# Recognition of a GYD Family Protein by a Minibinder

The site on this GYD family protein posed a mixed chemical problem. The edge of a strand offered backbone groups for hydrogen bonding, while the helix beside it presented aliphatic side chains, with glutamates at one end and alanine and glycine toward the other. A binder had to meet polar, nonpolar and charged surfaces with one compact fold.

Target sequence: MPTYVILMHWTDQGVRAAADSVTRYRQAKAMFEPAGAIFKGIWWTTGPYDLMAVVEAPDEETLSVSLLQLAGTGNIRTESYRAFTETEAEQLFNKLR

Starting minibinder, 63 residues: SNDDEVDPDYVFRVRVQFKNGGEDTFIFATKRQAKRFIEKIRKYLEEVYGDEFEIRLSKVKIN

Modelled complex:
């Protein structure tokens, strides 16, 4: 199942409610999983992003519905990227040989 | 034609911005992938959010 990396910032609204961040995203994660997404991890990060997650989903469309629902609440801005596992990357790079 | 082209220096970025400040950004290797994605999510967004969102497609240089 394809892997995605999700990088997130809080909006102004989200930062004002930062104390609730773990609870609110735990609730969102629980909504994502019945929709077909599998969370491999989530981290609250230092640096230019506020949160990072690694998720498996059958396709970008499935993941996108959950992300749109989350962003629609006004608390976060997200960027998502198709990511390749070590095995997938090996297969891709072996085509260069 | 060129909608299927992969250029290693560029990606296609779809950005969905909500009136309340929320936003999602999705990245695609080809313009066709980005356009197909927009078609699918627009229907959902119109049904759920009416006109409370904006979708933008951009060709963006990587570096």
């Amino acid at each position: 199942m394809p892997t995605y990396v999700i990088l997130m910032h809080w909006t102004d609204q989200g930062v004002r409610a930062a104390a609730d961040s773990v609870t609110r995203y735990r609730q969102a994660k629980a909504m994502f999983e019945p929709a077909g997404a599998i969370f491999k991890g989530i981290w609250w990060t230092t640096g230019p992003y506020d949160l990072m997650a690694v998720v498996e989903a059958p396709d970008e469309e499935t993941l996108s519905v959950s992300l749109l629902q989350l962003a629609g609440t006004g608390n976060i801005r997200t960027e998502s990227y198709r990511a390749f596992t070590e095995t997938e990357a090996e297969q891709l790079f072996n085509k260069l040989r | 034609s060129n909608d299927d082209e992969v250029d290693p220096d560029y990606v296609f970025r779809v950005r969905v911005q909500f009136k309340n400040g929320g936003e999602d950004t999705f990245i695609f290797a080809t313009k066709r992938q980005a356009k197909r994605f927009i078609e699918k999510i627009r229907k959902y967004l119109e049904e759920v959010y009416g006109d409370e969102f904006e979708i933008r497609l951009s060709k963006v240089k990587i570096n």

All structures and outcomes described here were computed, and none was measured.

In the starting model, the binder's second strand paired with the target's strand, E23 and T25 making backbone hydrogen bonds along target I76, T78 and S80. Binder V16 and F18 on the first strand, D24 on the second, and I41, Y44 and L45 on the helix surrounded target L68. A script chose the mutations, and each variant was made from and compared with the best design so far, called the template.

## Y44W

When Y44W was introduced into the template, predicted binding held steady. On the binder's helix, tyrosine had rested against target L68 and hydrogen bonded to Q69. Tryptophan lost that bond but spread across target V65, L68 and Q69, so broader packing may have offset the loss. Tyrosine was retained.

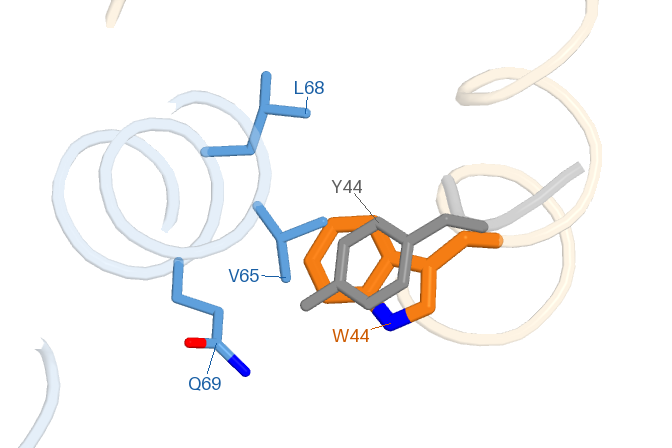
Y44W beside target V65, L68 and Q69, with the old side chain in gray, the new one in orange and target residues in blue. Throughout, dashed lines are the polar contacts of just the one model drawn; some don't hold up in repeat predictions, and the text doesn't count them.

## K40H

K40H likely left complex formation unaffected, according to the prediction. Histidine at this helix position still touched target E61 but gave up the lysine's salt bridge to it, and binder F37 also came against E61. The charge pair apparently contributed little, as is common where water competes for both partners. The template stayed the same.

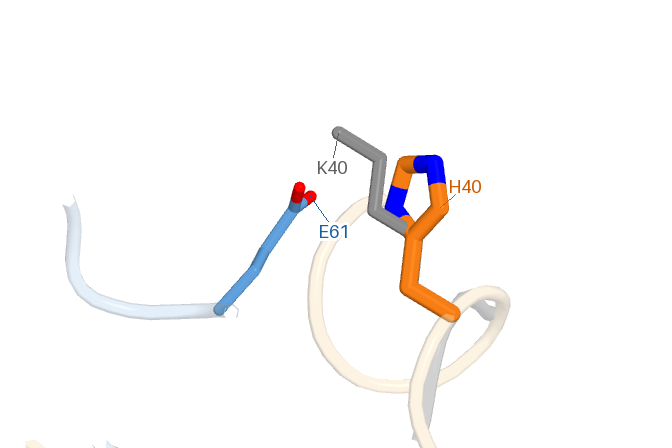
K40H next to target E61.

## V16M

Introducing V16M into the binder decreased its predicted affinity. Both side chains reached from the first strand to target L68. Elsewhere, binder F26 gained contact with target S80, while binder Y49 lost target G72. The longer methionine may have disturbed neighboring packing, and valine generally suits a strand better. Valine was kept.

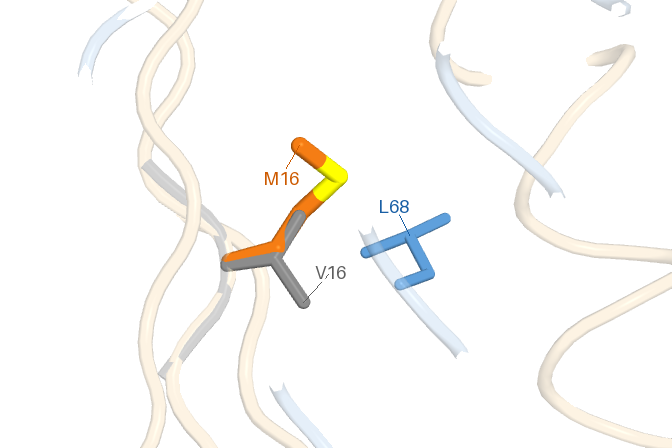
V16M next to target L68.

## K40Y/Y44F

Checked in silico, K40Y/Y44F looked like an upgrade. Y40 gave up the salt bridge to target E61 and laid its ring against E61 and V65. F44 gave up the hydrogen bond to target Q69 and covered V65, L68 and Q69. Both helix positions thus traded a polar interaction for coverage of a nonpolar valine, a plausible source of the gain, although neither mutation was tested alone. This variant became the template.

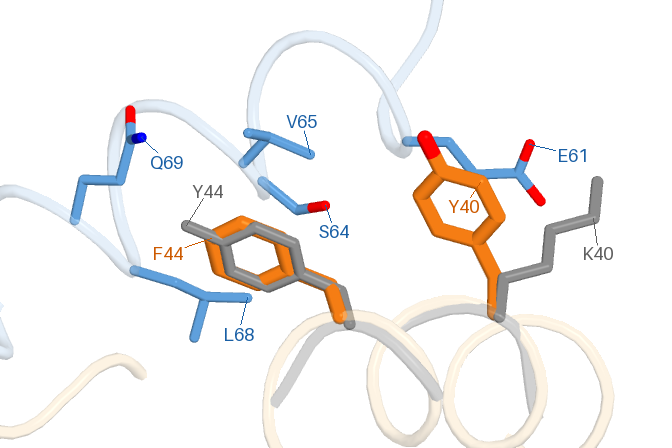
K40Y/Y44F along target E61, S64, V65, L68 and Q69.

## T25H/I41Y/F44Q

The T25H/I41Y/F44Q variant's predicted engagement with the target faded sharply. It could not be placed reliably, so its contacts were unknown. In the template, T25 had paired with the target's strand, and I41 and F44 had enclosed target L68. Crowding or added polarity around that leucine could have been responsible, as could a disturbed strand. The variant was discarded.

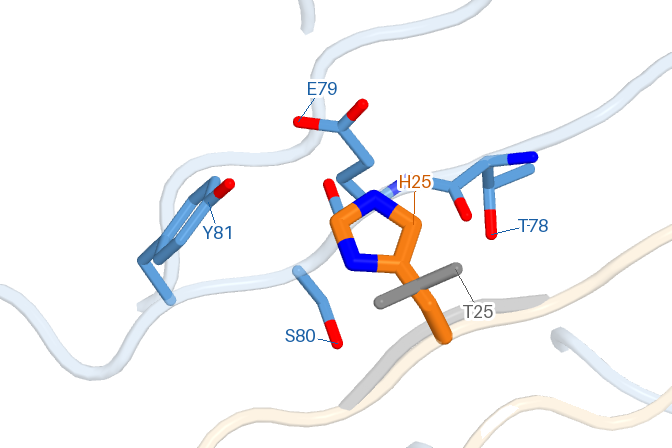
T25H, with the variant superimposed on the template's pose, beside target T78, E79, S80 and Y81.

## F37M

When F37M was introduced, modelled binding stayed about level. Methionine on the binder's helix met target E60, E61 and S64, just as phenylalanine had. This suggested that a flexible nonpolar chain could fill the space about as well as a ring. The template kept F37.

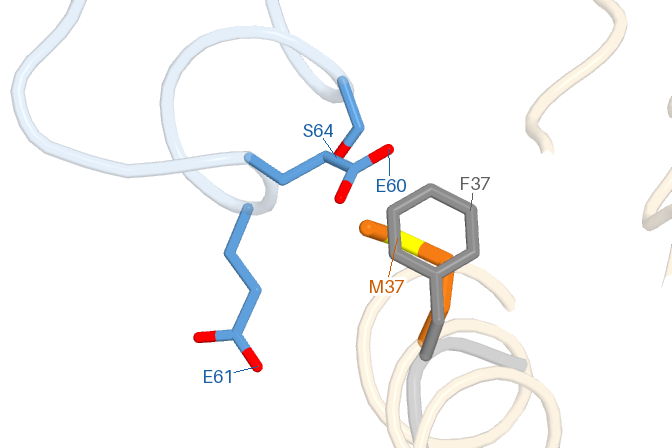
F37M facing target E60, E61 and S64.

## D24A

D24A was predicted to favor complex formation. The aspartate on the second strand had lain against target L67 and L68, hydrogen bonding to the L68 backbone and to T78. Alanine only grazed target L67, L68, A71 and T78, while binder T25 gained a backbone hydrogen bond to target S80.

Stripping water from a carboxylate beside leucines is costly, and the aspartate's hydrogen bonds may not have repaid that cost. A methyl group may also have let the strands settle together more comfortably. D24A was carried forward.

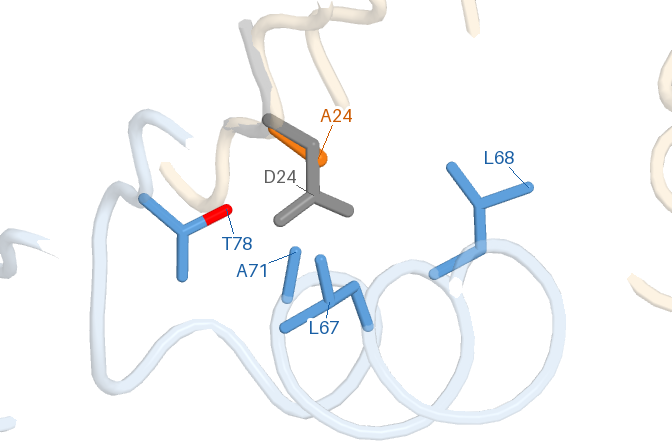
D24A among target L67, L68, A71 and T78.

## A24M/Y40R

Introducing A24M/Y40R greatly decreased the binder's expected affinity, and no dependable model of the complex emerged. Methionine may have been too long for the space that A24 occupied between the target's helix and strand. Arginine could in principle have paired with target E61, but it also removed the ring resting there. The effects could not be separated, and neither mutation was kept.

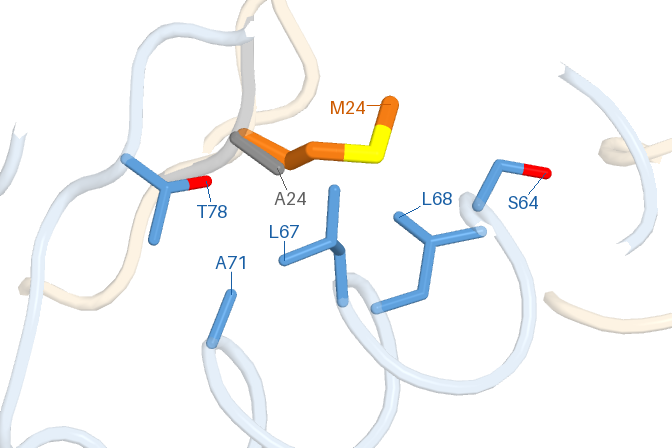
A24M with target S64, L67, L68, A71 and T78.

## N2E

Checked computationally, N2E appeared to make no real difference. This loop position near the binder's amino terminus had no lasting contact with the target as either asparagine or glutamate, so the added charge had no evident partner. The template was unchanged.

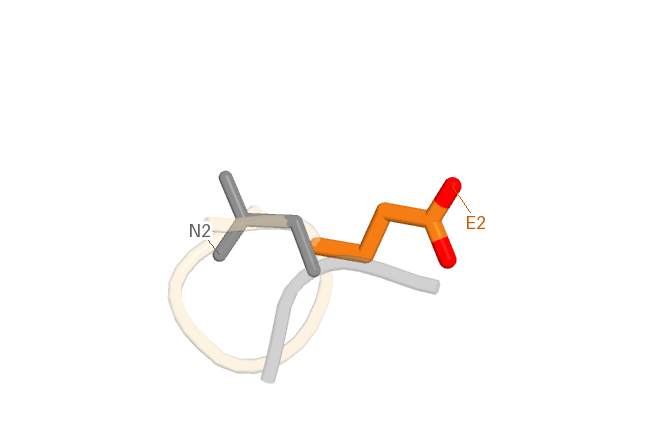
N2E, with no target residue near enough to be drawn.

## F18Y/N20M/A24R

The F18Y/N20M/A24R variant's modelled engagement fell steeply, leaving its bound arrangement uncertain. Binder F18 had covered target L68, A71 and G72, and the loop residue N20 had hydrogen bonded to the backbone of target G72. A methionine side chain could not donate that bond, tyrosine added a hydroxyl near nonpolar surface, and arginine brought bulk and charge to position 24. Any of these might have contributed, and all were dropped.

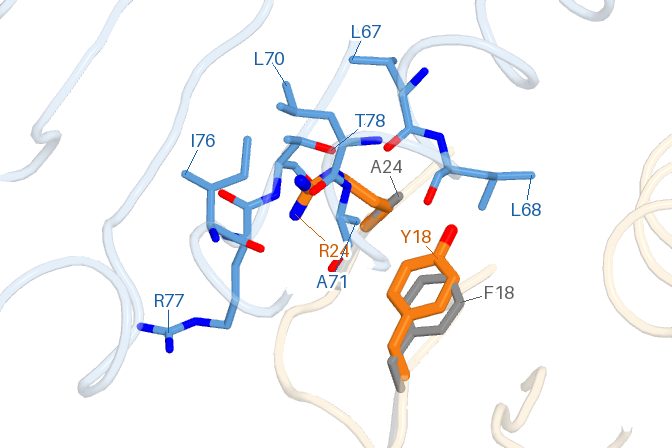
F18Y and A24R, with the variant superimposed on the template's pose, near target L67, L68, L70, A71, I76, R77 and T78.

## A24L/F37Y

When A24L/F37Y was introduced, predicted binding declined severely. The new contacts looked reasonable: L24 pressed against target L67 and L68, and Y37 hydrogen bonded to target S64, keeping E60 but losing E61. However, binder T25 lost its added backbone bond to target S80, and binder F26 shifted from target S64 and L67 to Y4 and S80. Leucine may have acted as a wedge, though tyrosine could have shared responsibility. The template stood.

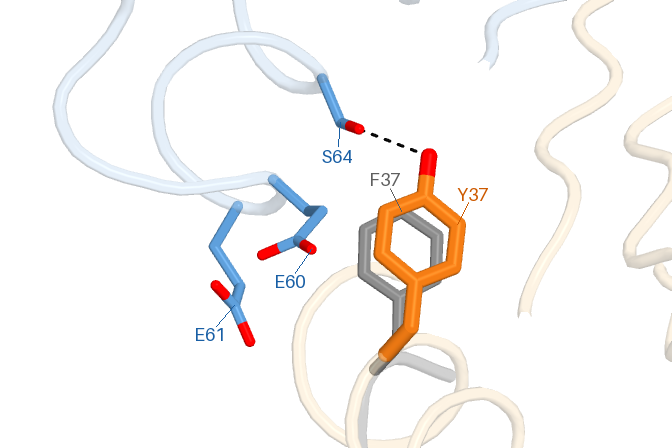
F37Y facing target E60, E61 and S64.

## F18L/F28R/Q33A

F18L/F28R/Q33A likely favored complex formation, as computed. On the second strand, F28 had simply leaned on target E60, whereas arginine kept that contact and added a salt bridge. L18 touched only target A71, relinquishing L68 and G72, and binder Y49 gained a hydrogen bond to the backbone of target L68. Helix position 33 had no persistent target contact before or after.

There were losses too: binder T25 gave up its added bond to target S80, and binder F37 withdrew from target E60 and E61. Charge complementarity and the new Y49 bond may have outweighed these, but no single mutation could be credited. All three entered the template.

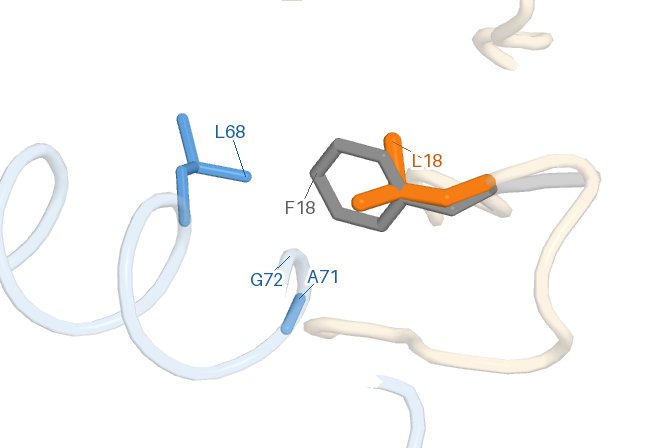
F18L beside target L68, A71 and G72.

## L18I/G22I/E23G

Introducing L18I/G22I/E23G drastically lowered predicted affinity, and the binder found no convincing position on the target. Its G22 had lightly brushed target T11, A71, G74 and I76, where a branched side chain might not fit. E23 had paired with target I76 and T78 and lain against R77. Glycine can make the same backbone bonds, but its flexibility may have loosened the strand. The part played by L18I, beside target A71, was unresolved. None was retained.

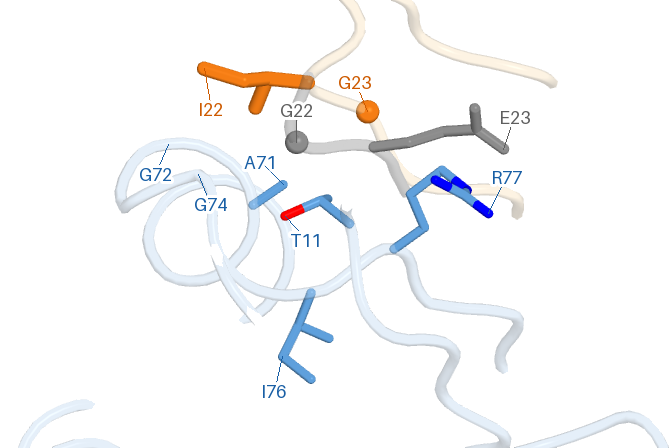
G22I and E23G near target T11, A71, G72, G74, I76 and R77.

## A29K

Assessed in silico, A29K looked neutral. Neither alanine nor lysine, in the loop after the binder's second strand, held a consistent contact with the target, and the charge presumably remained in solvent. Alanine stayed.

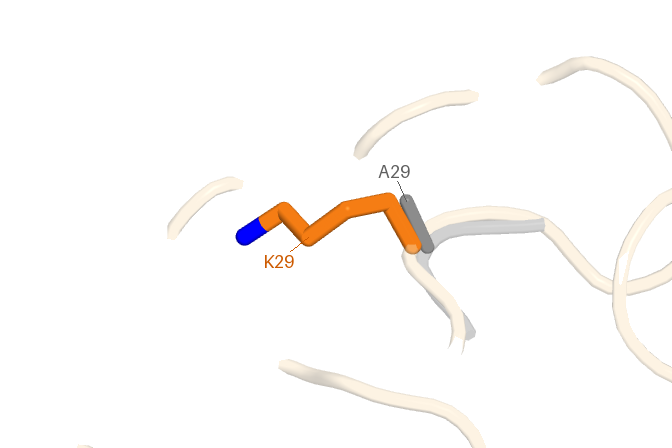
A29K, with no target residue close enough to appear.

## I27L

The I27L variant's predicted engagement remained steady. Both isomers reached from the binder's second strand to target Y81, suggesting that this nonpolar contact was tolerant of where the side chain branched. The template retained isoleucine.

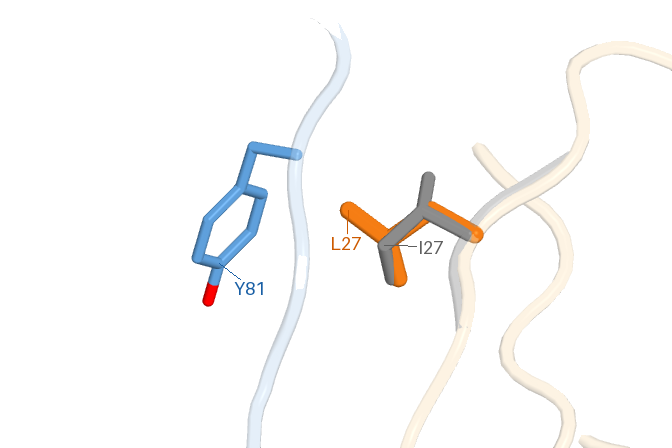
I27L against target Y81.

## L18F/N20T/T25I

When L18F/N20T/T25I was introduced, computed binding declined. F18 regained target L68 and G72, but binder Y49 lost its bond to the L68 backbone. T20 preserved the hydrogen bond to target G72 while losing contact with G74, and I25 maintained the strand pairing. The Y49 bond had now appeared with leucine at position 18 and vanished with phenylalanine, hinting that the rings competed for space, although other mutations accompanied both changes. The variant was set aside.

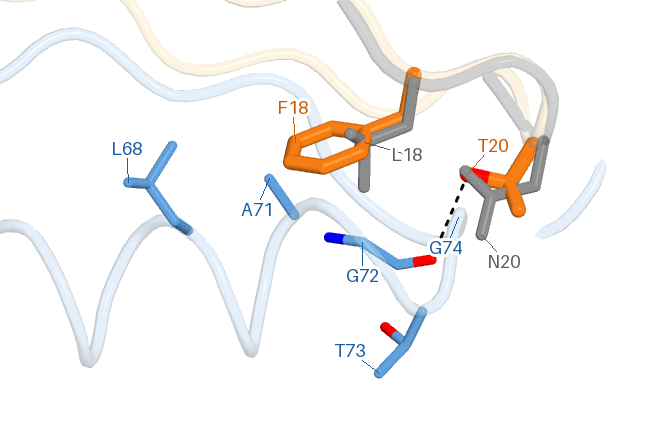
L18F and N20T beside target L68, A71, G72, T73 and G74.

## A24Y/I41M

A24Y/I41M was predicted to disfavor complex formation strongly, and its contacts could not be established. In the template, A24 had sat against target L67 and I41 against target L68. A tyrosine ring probably overfilled the alanine's space, although methionine may also have upset the packing around L68. The template was kept.

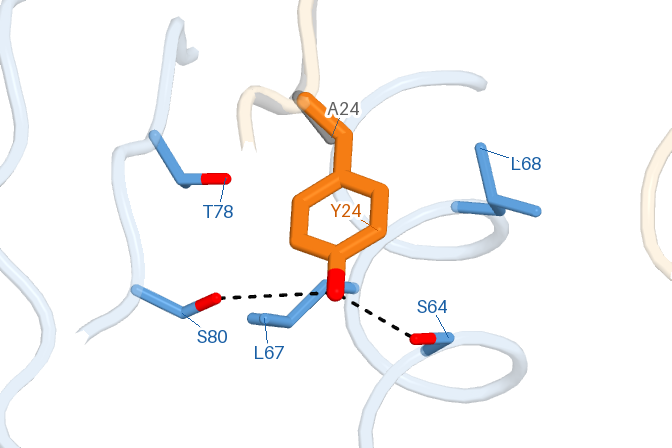
A24Y with target S64, L67, L68, T78 and S80.

## The final design: F18L/D24A/F28R/Q33A/K40Y/Y44F

The best design overall ranked far above the starting binder in the predictions, and its interface was modelled with confidence.

Final sequence: SNDDEVDPDYVFRVRVQLKNGGEATFIRATKRAAKRFIEYIRKFLEEVYGDEFEIRLSKVKIN

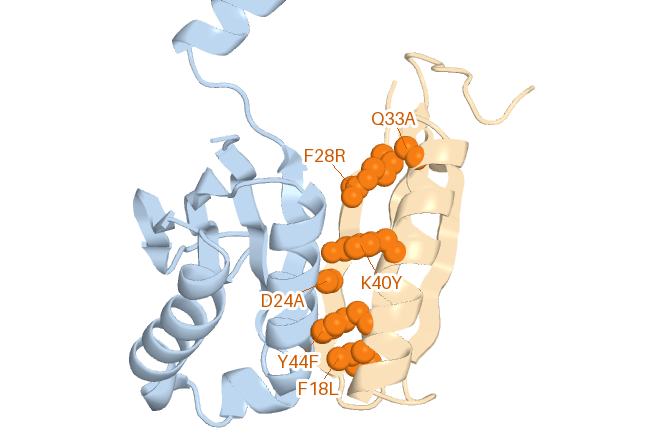
The final complex, with the target in pale blue, the binder in pale orange and side chains that differ from the start as orange spheres.

## What the target asked of a binder

The predictions favored a paired strand beside a nonpolar enclosure. Binder positions 23 and 25 supplied backbone hydrogen bonds to target I76, T78 and S80, with isoleucine or leucine at 27 against target Y81. Binder V16, F26, I41, F44 and L45 surrounded target L68, and the aromatic rings at 40 and 44 extended that cover to target V65. Either phenylalanine or methionine served at 37. Polar side chains secured the ends: binder N20 and Y49 bonded to the target's backbone, and R28 paired with target E60, in a design that also carried the smaller leucine at 18 and alanine at 33.

The clearest predicted preference was for a small, uncharged residue at binder position 24. Alanine outperformed aspartate in a direct comparison, and every variant with a larger replacement fared far worse, though always alongside other mutations. The predictions also disfavored methionine at 16. With less certainty, because the mutations came in groups, they argued against bulk at 22, glycine at 23, replacing N20 or T25, and crowded or more polar packing around target L68.